# Designing a minibinder against a TetR-type protein

A methionine lies among leucines and alanines on a helical face of the target, an HTH tetR-type domain-containing protein. Charged residues border this greasy patch.

Target: MTLLRSDAALRRDQILDAADAVFSERGITAPLDLVVTRAGVGRATLYRNFPDRAALVEALFERAIGVLESAAPAHDLFGLVEQVGLALVASPALADYWRALEPGHPAATGARERLAKLFRAPLAASQAREECRADLRPADLVLVAGMLGAALRGATPAKRRNLVRRALELLQDGLGPPRRGR

Starting binder: SSSSMSKEDREDLRDLVKSMIEEAEKEAAINNNKIAASLARLLKRLLKSGFDSKYYHPYASILESYFN

The predicted pose of the binder on its target:
């Protein structure tokens, strides 16, 4: 929590929370008037902050990356992969946006690079401690974390979080170091 | 105390793993990603195993050999 955030920043977060809820319930094509109603702000206030749907969805993604960046120091590599997976299953809207981006699209390239950057230091540290495969690249972690988004098929938030953890356990066997080395 | 999953949770995991296989195979084909191909093969073997915790211990040993 930031005690020094401006009223504008708080209003922006209120709009983003509403957008996340509306898009998660109805899909990312839902009418923006539903976001206006859900946020409890004036229509002019919403459009002043987010001129269109693309701007709004991109801002949701940027906020999510910011939260992950703030959390990253508290996690090792696979803990951070888990946090990305948990973020995706907590927001169907983010998961849908991520899946809608085609490889090679400029927005997708930038998004993948920002997420890969998040993994760079933890991956290097993990490899230095021989806690994962030496041939992994940050982009591979982006792939793995994105795959965890499929855990949205769980019926409840608790089941979705459990599916993320279980799937990551399976993937860690494929991403971990050779066991024979000791 | 077994760590076995409920039938519903096992079915959910099976469906999740099928989705992950599709994603990994797509990535492997589009970008010639060897890690994605390896994950797809691993996930396919685990899918056939039924995801029993007792079964995971033998697979952990096999998986280490497989990726060496």
């Amino acid at each position: 929590m930031t005690l020094l955030r401006s009223d504008a920043a708080l209003r922006r977060d209120q709009i983003l929370d509403a957008a996340d809820a509306v898009f998660s319930e109805r899909g990312i094509t839902a009418p923006l008037d539903l976001v206006v109603t859900r946020a409890g702000v004036g229509r002019a206030t919403l459009y002043r902050n987010f001129p269109d749907r693309a701007a709004l969805v991109e801002a949701l993604f940027e906020r999510a990356i910011g939260v992950l960046e703030s959390a990253a120091p508290a996690h090792d590599l696979f803990g951070l992969v888990e946090q990305v997976g948990l973020a995706l299953v907590a927001s169907p809207a983010l998961a849908d946006y991520w899946r809608a981006l085609e490889p090679g699209h400029p927005a997708a390239t930038g998004a993948r690079e920002r997420l890969a950057k998040l993994f760079r230091a933890p991956l290097a540290a993990s490899q230095a401690r021989e806690e994962c495969r030496a041939d992994l690249r940050p982009a591979d972690l982006v792939l793995v974390a994105g795959m965890l988004g499929a855990a949205l098929r769980g019926a409840t938030p608790a089941k979705r979080r459990n599916l993320v953890r279980r799937a990551l356990e399976l993937l860690q066997d494929g991403l971990g170091p050779p066991r024979r080395g000791r | 105390s077994s760590s076995s999953m409920s039938k519903e949770d096992r079915e959910d995991l099976r469906d999740l793993v099928k989705s992950m296989i599709e994603e990994a195979e797509k990535e492997a084909a589009i970008n010639n990603n060897k890690i994605a191909a390896s994950l797809a093969r691993l996930l396919k073997r685990l899918l056939k195993s039924g995801f029993d915790s007792k079964y995971y211990h033998p697979y952990a040993s096999i998986l280490e050999s497989y990726f060496n």

All structures are computed, and every effect on binding is a judgement drawn from a modelled interface, not a measurement.

The binder has three helices and 68 residues, so higher residue numbers always belong to the target. Its helix 1 runs past target K159, R153, M147 and L143, while helix 2 meets L136, L170 and L171. Each round mutates the reference, the best design so far, beginning with the starting binder.

## Round 1: E8→M

Binder E8, in helix 1, forms a salt bridge with target K159. What's the verdict on E8→M?

Result: Unfavourable, with weaker predicted binding. M8 finds no lasting partner. Helix 3 gains contacts with target R166, E169 and D173, but these apparently cannot make up for the lost charge pair. The reference stays.

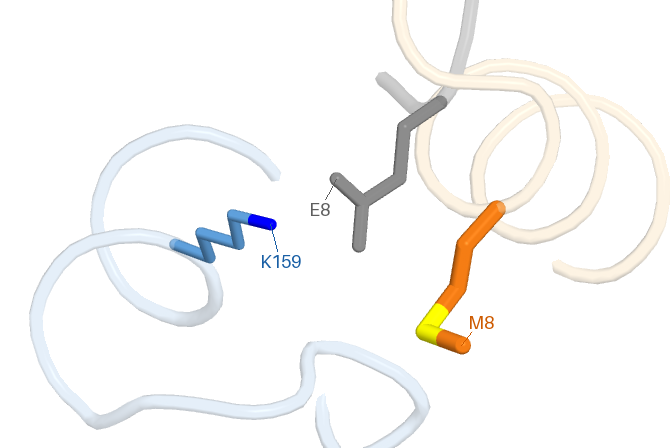
E8→M beside target K159, with the old side chain gray, the new one orange and the target residue blue. In every panel, a dashed line is a polar contact in that particular model; the text goes by what most predictions agree on, which may be fewer bonds.

## Round 2: A24→E + L43→S + E64→Q

A24 in helix 1 grazes target M147, L43 in helix 2 rests on L171, and E64 in helix 3 has no regular partner. Does this set undermine the reference?

Result: Yes, predicted binding suffers badly, and no reliable pose emerges. Adding charge and removing a leucine beside hydrophobic target residues are both plausible causes. The set is dropped.

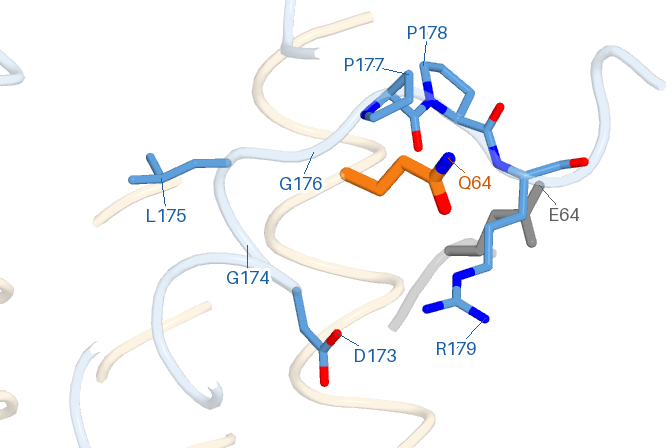
E64→Q near target residues D173 to R179, with the variant laid onto the earlier pose.

## Round 3: E23→M + E27→I + A36→Y + L43→I

In helix 1, E23 lies against target M147 and E27 against L143. In helix 2, A36 brushes L143 and L43 meets L171. What is the consequence for binding?

Result: Sharply reduced predicted binding, with no trustworthy pose. A tyrosine may not fit where alanine sat, though no mutation is tested separately. The reference stands.

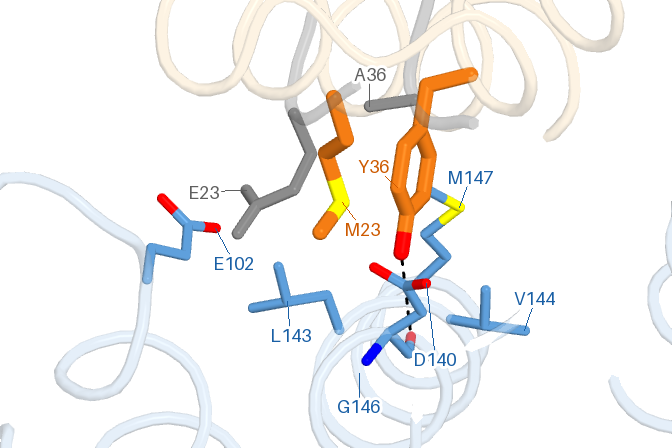
E23→M and A36→Y near target E102, D140, L143 and M147.

## Round 4: V17→Y

V17, in helix 1, only just reaches target L170. True or false: V17→Y strengthens binding?

Result: False; predicted binding gets much weaker, and the binder cannot be placed with confidence. The large ring probably crowds the interface or the binder's own core. Valine stays.

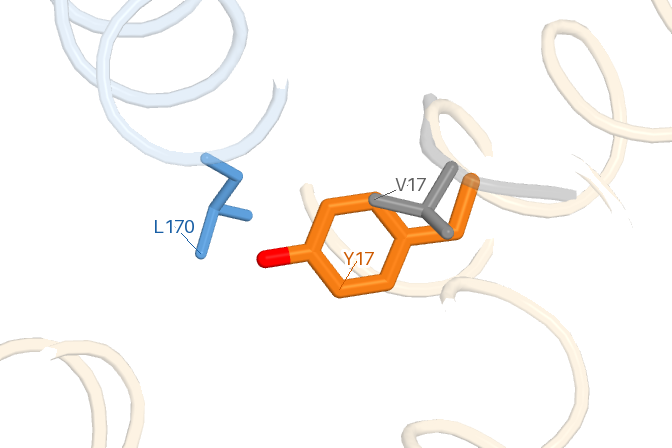
V17→Y beside target L170.

## Round 5: E23→D

E23 leans on target M147, and aspartate keeps its charge on a shorter side chain. What's the verdict?

Result: Neutral, with predicted binding about unchanged. The pose shifts, D23 forms a salt bridge with target R99, and binder S19 loses its hydrogen bond to R153. Gain and loss may cancel. E23 is retained.

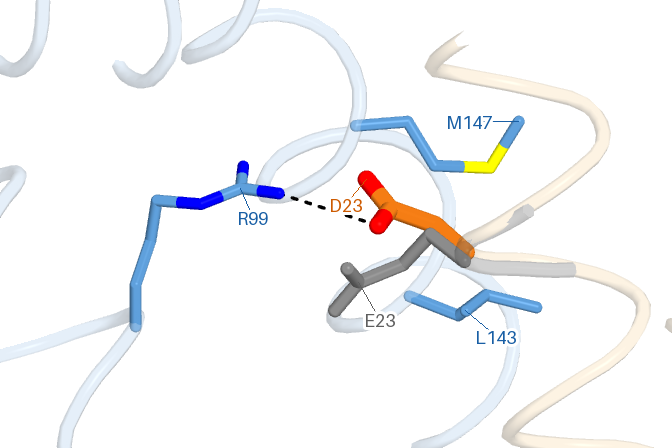
E23→D with target R99, L143 and M147.

## Round 6: D15→E

D15, in helix 1, sits against target R153. Does lengthening it to glutamate undermine the reference?

Result: No, it keeps pace in the prediction. E15 also rests on R153, so either acid seems to suit this positive neighbour. The reference is unchanged.

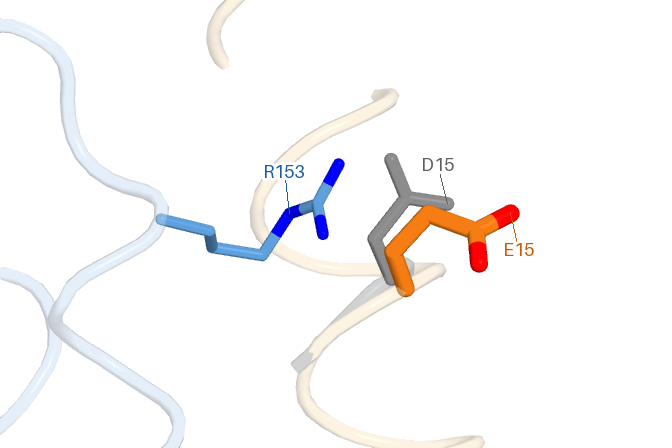
D15→E beside target R153.

## Round 7: S4→D

S4, in the binder's opening loop, makes no persistent target contact. What does S4→D do to binding?

Result: Enhanced predicted binding. D4 has no persistent partner either, so the contacts do not explain the gain. This design becomes the reference.

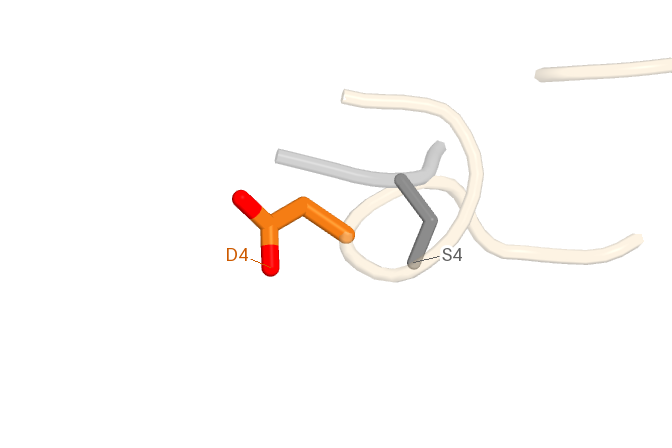
S4→D, with no target residue close enough to draw.

## Round 8: E23→I + I35→M + L42→Y

E23 touches target M147. In helix 2, I35 meets R133, L136 and D140, and L42 meets D173. True or false: this trio strengthens binding?

Result: True, predicted binding improves. I23 reaches target E102, L143 and M147, while M35 keeps L136 and D140. Y42 lies against D173 and G174 and hydrogen-bonds to the backbone of L170. Binder L39 gains M147, although L43 leaves L171.

Isoleucine plausibly suits the greasy patch, and tyrosine offers a hydroxyl that leucine lacks, but the credit cannot be divided. All three are carried forward.

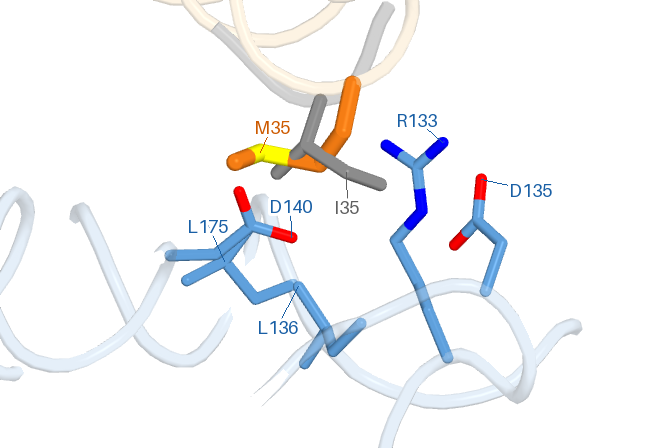
I35→M among target R133, D135, L136, D140 and L175.

## Round 9: L16→E + K26→W + N33→Y + H57→K

In helix 1, L16 covers target A150, A151 and A167, and K26 touches P103. Loop residue N33 hydrogen-bonds to D140, while H57 in helix 3 has no regular partner. What's the verdict?

Result: Very unfavourable in the prediction, with no dependable pose. Burying a charge against alanines is a likely culprit, though replacing N33 may also hurt. None is kept.

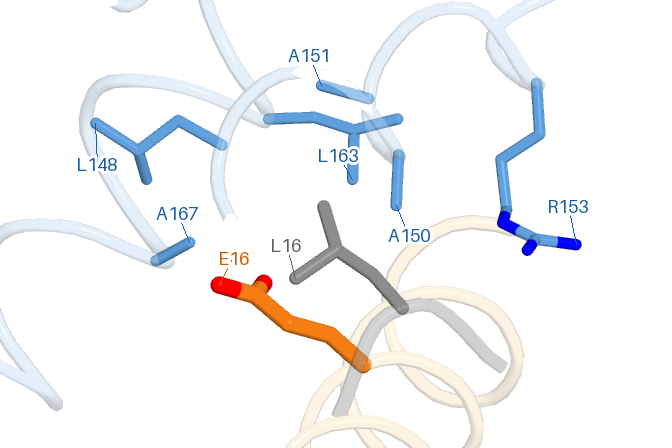
L16→E near target A150, A151, L163 and A167, with the variant laid onto the earlier pose.

## Round 10: I30→V + N31→L + Y42→W

Late in helix 1, I30 rests on target P103 and N31 skims it. Y42 hydrogen-bonds to the L170 backbone and touches D173 and G174. Does this set undermine the reference?

Result: Yes, predicted binding weakens. V30 and L31 both meet P103, and W42 lies on L170 and L171 without the hydrogen bond. The pose shifts, and N33 loses its bond to D140. Tryptophan's bulk and missing hydroxyl may be responsible. The reference holds.

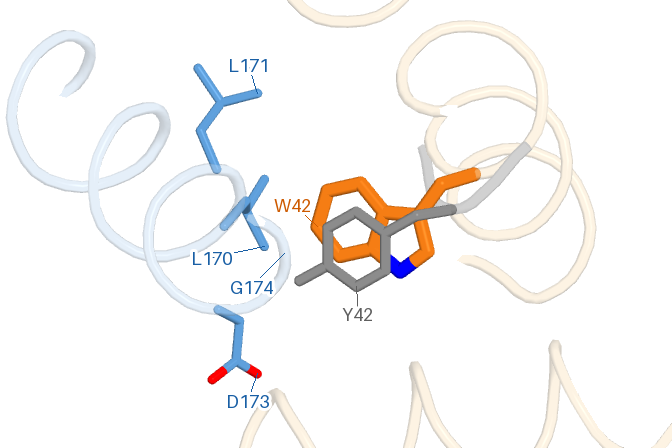
Y42→W with target L170, L171, D173 and G174.

## Round 11: F67→I

F67, in helix 3, has no lasting contact with the target. How does F67→I affect binding?

Result: Essentially unaltered predicted binding. I67 also stays clear, while binder Y56 gains target L170 and L13 loses it. The position seems peripheral, and F67 remains.

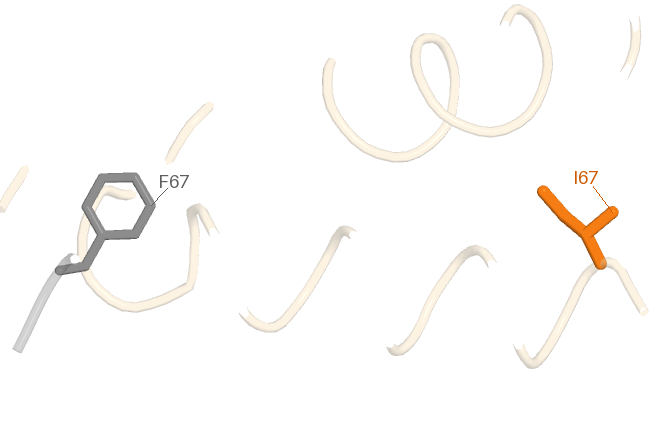
F67→I, with the old binder laid onto the new pose and no target residue close enough to draw.

## Round 12: D15→E + K26→A + Y59→A + S61→K

D15 touches target R153 and K26 touches P103. Y59 and S61, in helix 3, have no steady partners. True or false: this set strengthens binding?

Result: False; predicted binding gets weaker. E15 keeps R153, but A26, A59 and K61 make no lasting contact. Binder I30 also leaves P103, and M5 leaves R166. Since D15→E is neutral alone, suspicion falls on the others, perhaps through lost packing at P103. The set is discarded.

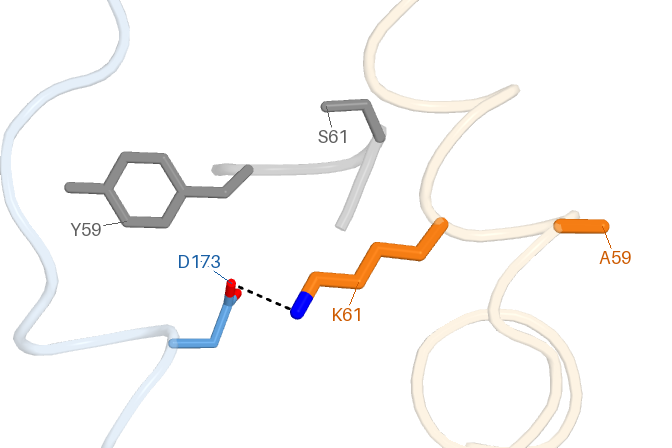
Y59→A and S61→K near target D173, with the old binder laid onto the new pose.

## Round 13: S1→G + S2→T + L46→D + S65→I

S1 in the opening loop grazes target R166, and L46 in helix 2 rests on L170. S2 and helix 3's S65 have no regular partners. What's the verdict?

Result: Unfavourable, with weaker predicted binding. D46 hardly reaches L170, and the other new residues make no steady contact. The pose shifts, and Y42 loses its backbone hydrogen bond. An acid facing leucine is the likeliest cause, though it is not isolated. The reference stays.

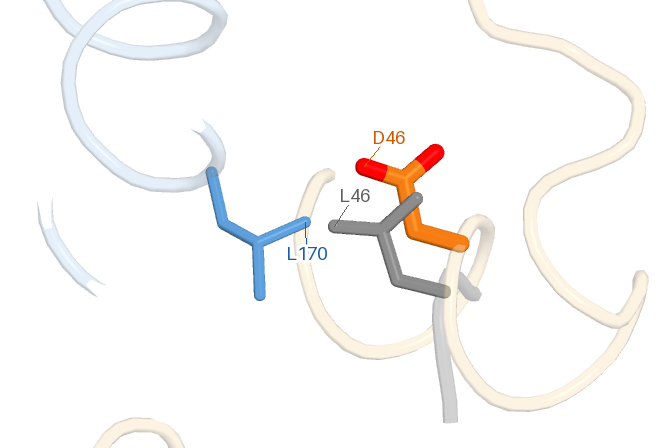
L46→D beside target L170.

## Round 14: M5→E + A24→L + I30→T + S61→N

Loop residue M5 touches target R166, A24 brushes M147, I30 meets P103, and S61 has no steady partner. Does this set undermine the reference?

Result: No, predicted binding keeps pace. L24 settles against M147, while binder L39 trades M147 for G174. E5, T30 and N61 make no lasting contact. The new packing may offset the losses, or those outer contacts may matter little. Nothing is carried forward.

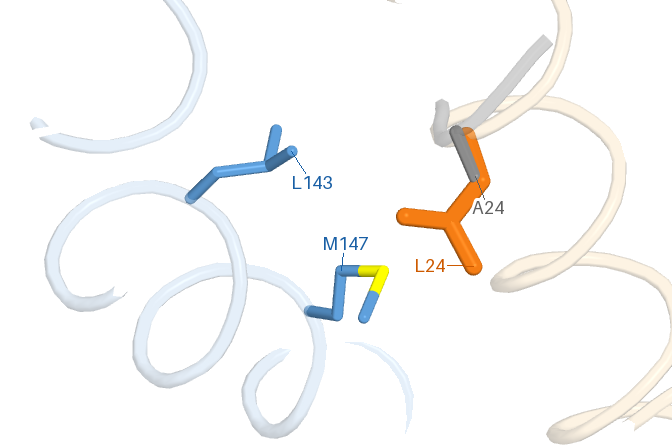
A24→L near target L143 and M147.

## Round 15: D15→E + L16→V + S53→K + Y56→R

D15 meets target R153, and L16 covers A150, A151 and A167. S53 and Y56, in the loop before helix 3, have no steady partners. What is the consequence for binding?

Result: Enhanced predicted binding. E15 stays on R153, V16 meets A150 and R153, and R56 forms a salt bridge with target E169. K53 remains free. Binder D12 gains a salt bridge with R153, and L13 reaches A167.

The new charge pairs probably help, and the smaller valine may let helix 1 settle differently, but no single mutation can claim the gain. This design becomes the reference.

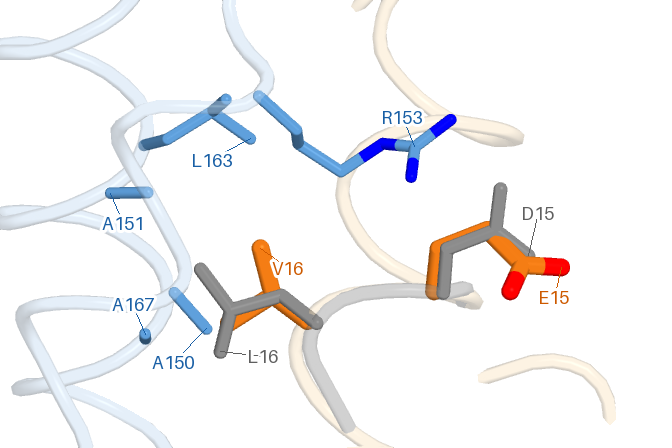
L16→V and D15→E with target A150, A151, R153, L163 and A167.

## Round 16: E15→P + A24→R + F51→M + A60→S

E15 rests on target R153, A24 grazes M147, and loop residue F51 lies on L170. A60, in helix 3, has no regular partner. True or false: this set strengthens binding?

Result: False; predicted binding is far weaker, with no credible pose. Proline may disrupt helix 1, and arginine, like the earlier glutamate at position 24, puts charge beside M147. The reference stands.

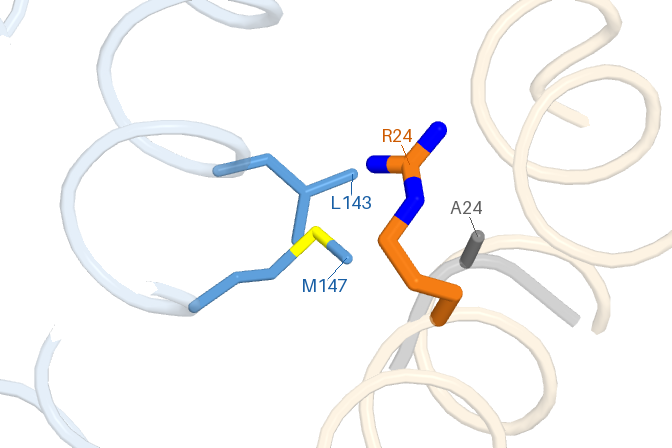
A24→R near target L143 and M147.

## The overall best design

The round 15 design is best, with a confidently modelled interface and far better predicted binding than the start. It carries S4→D + D15→E + L16→V + E23→I + I35→M + L42→Y + S53→K + Y56→R.

Final binder: SSSDMSKEDREDLREVVKSMIEIAEKEAAINNNKMAASLARYLKRLLKSGFDKKYRHPYASILESYFN

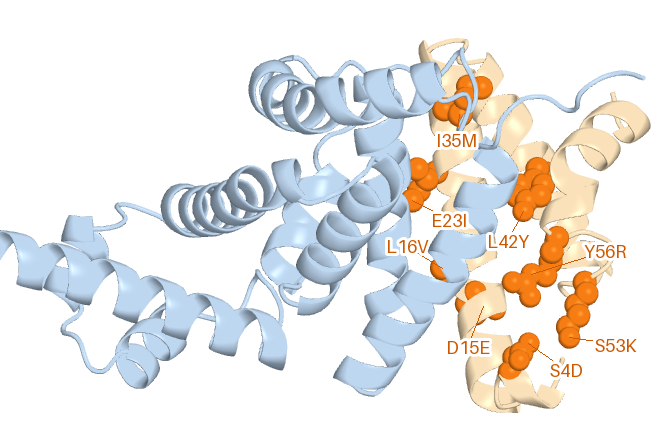
The final complex, with the target pale blue, the binder pale orange and side chains that differ from the start as orange spheres.

## What this target wants

The predictions favor a hydrophobic centre. Binder M20, I23 and L39 gather around target M147, V16 meets A150, and M35 covers L136. L13, L46 and F51 surround L170, where Y42 adds a hydrogen bond to the backbone.

At the rim, they favor complementary polar groups: acids at binder positions 8 and 9 near target K159, acids at 12 and 15 by R153, and arginine at 56 for E169. N33 and S38 supply hydrogen bonds to D140 and R133.

The clearest changes to avoid, each tested alone, are tyrosine at 17 and methionine in place of E8. Grouped mutations also argue, less firmly, against charge at 16, 24 or 46, proline at 15, large rings at 33 or 36, tryptophan at 26 or 42, and replacing L43.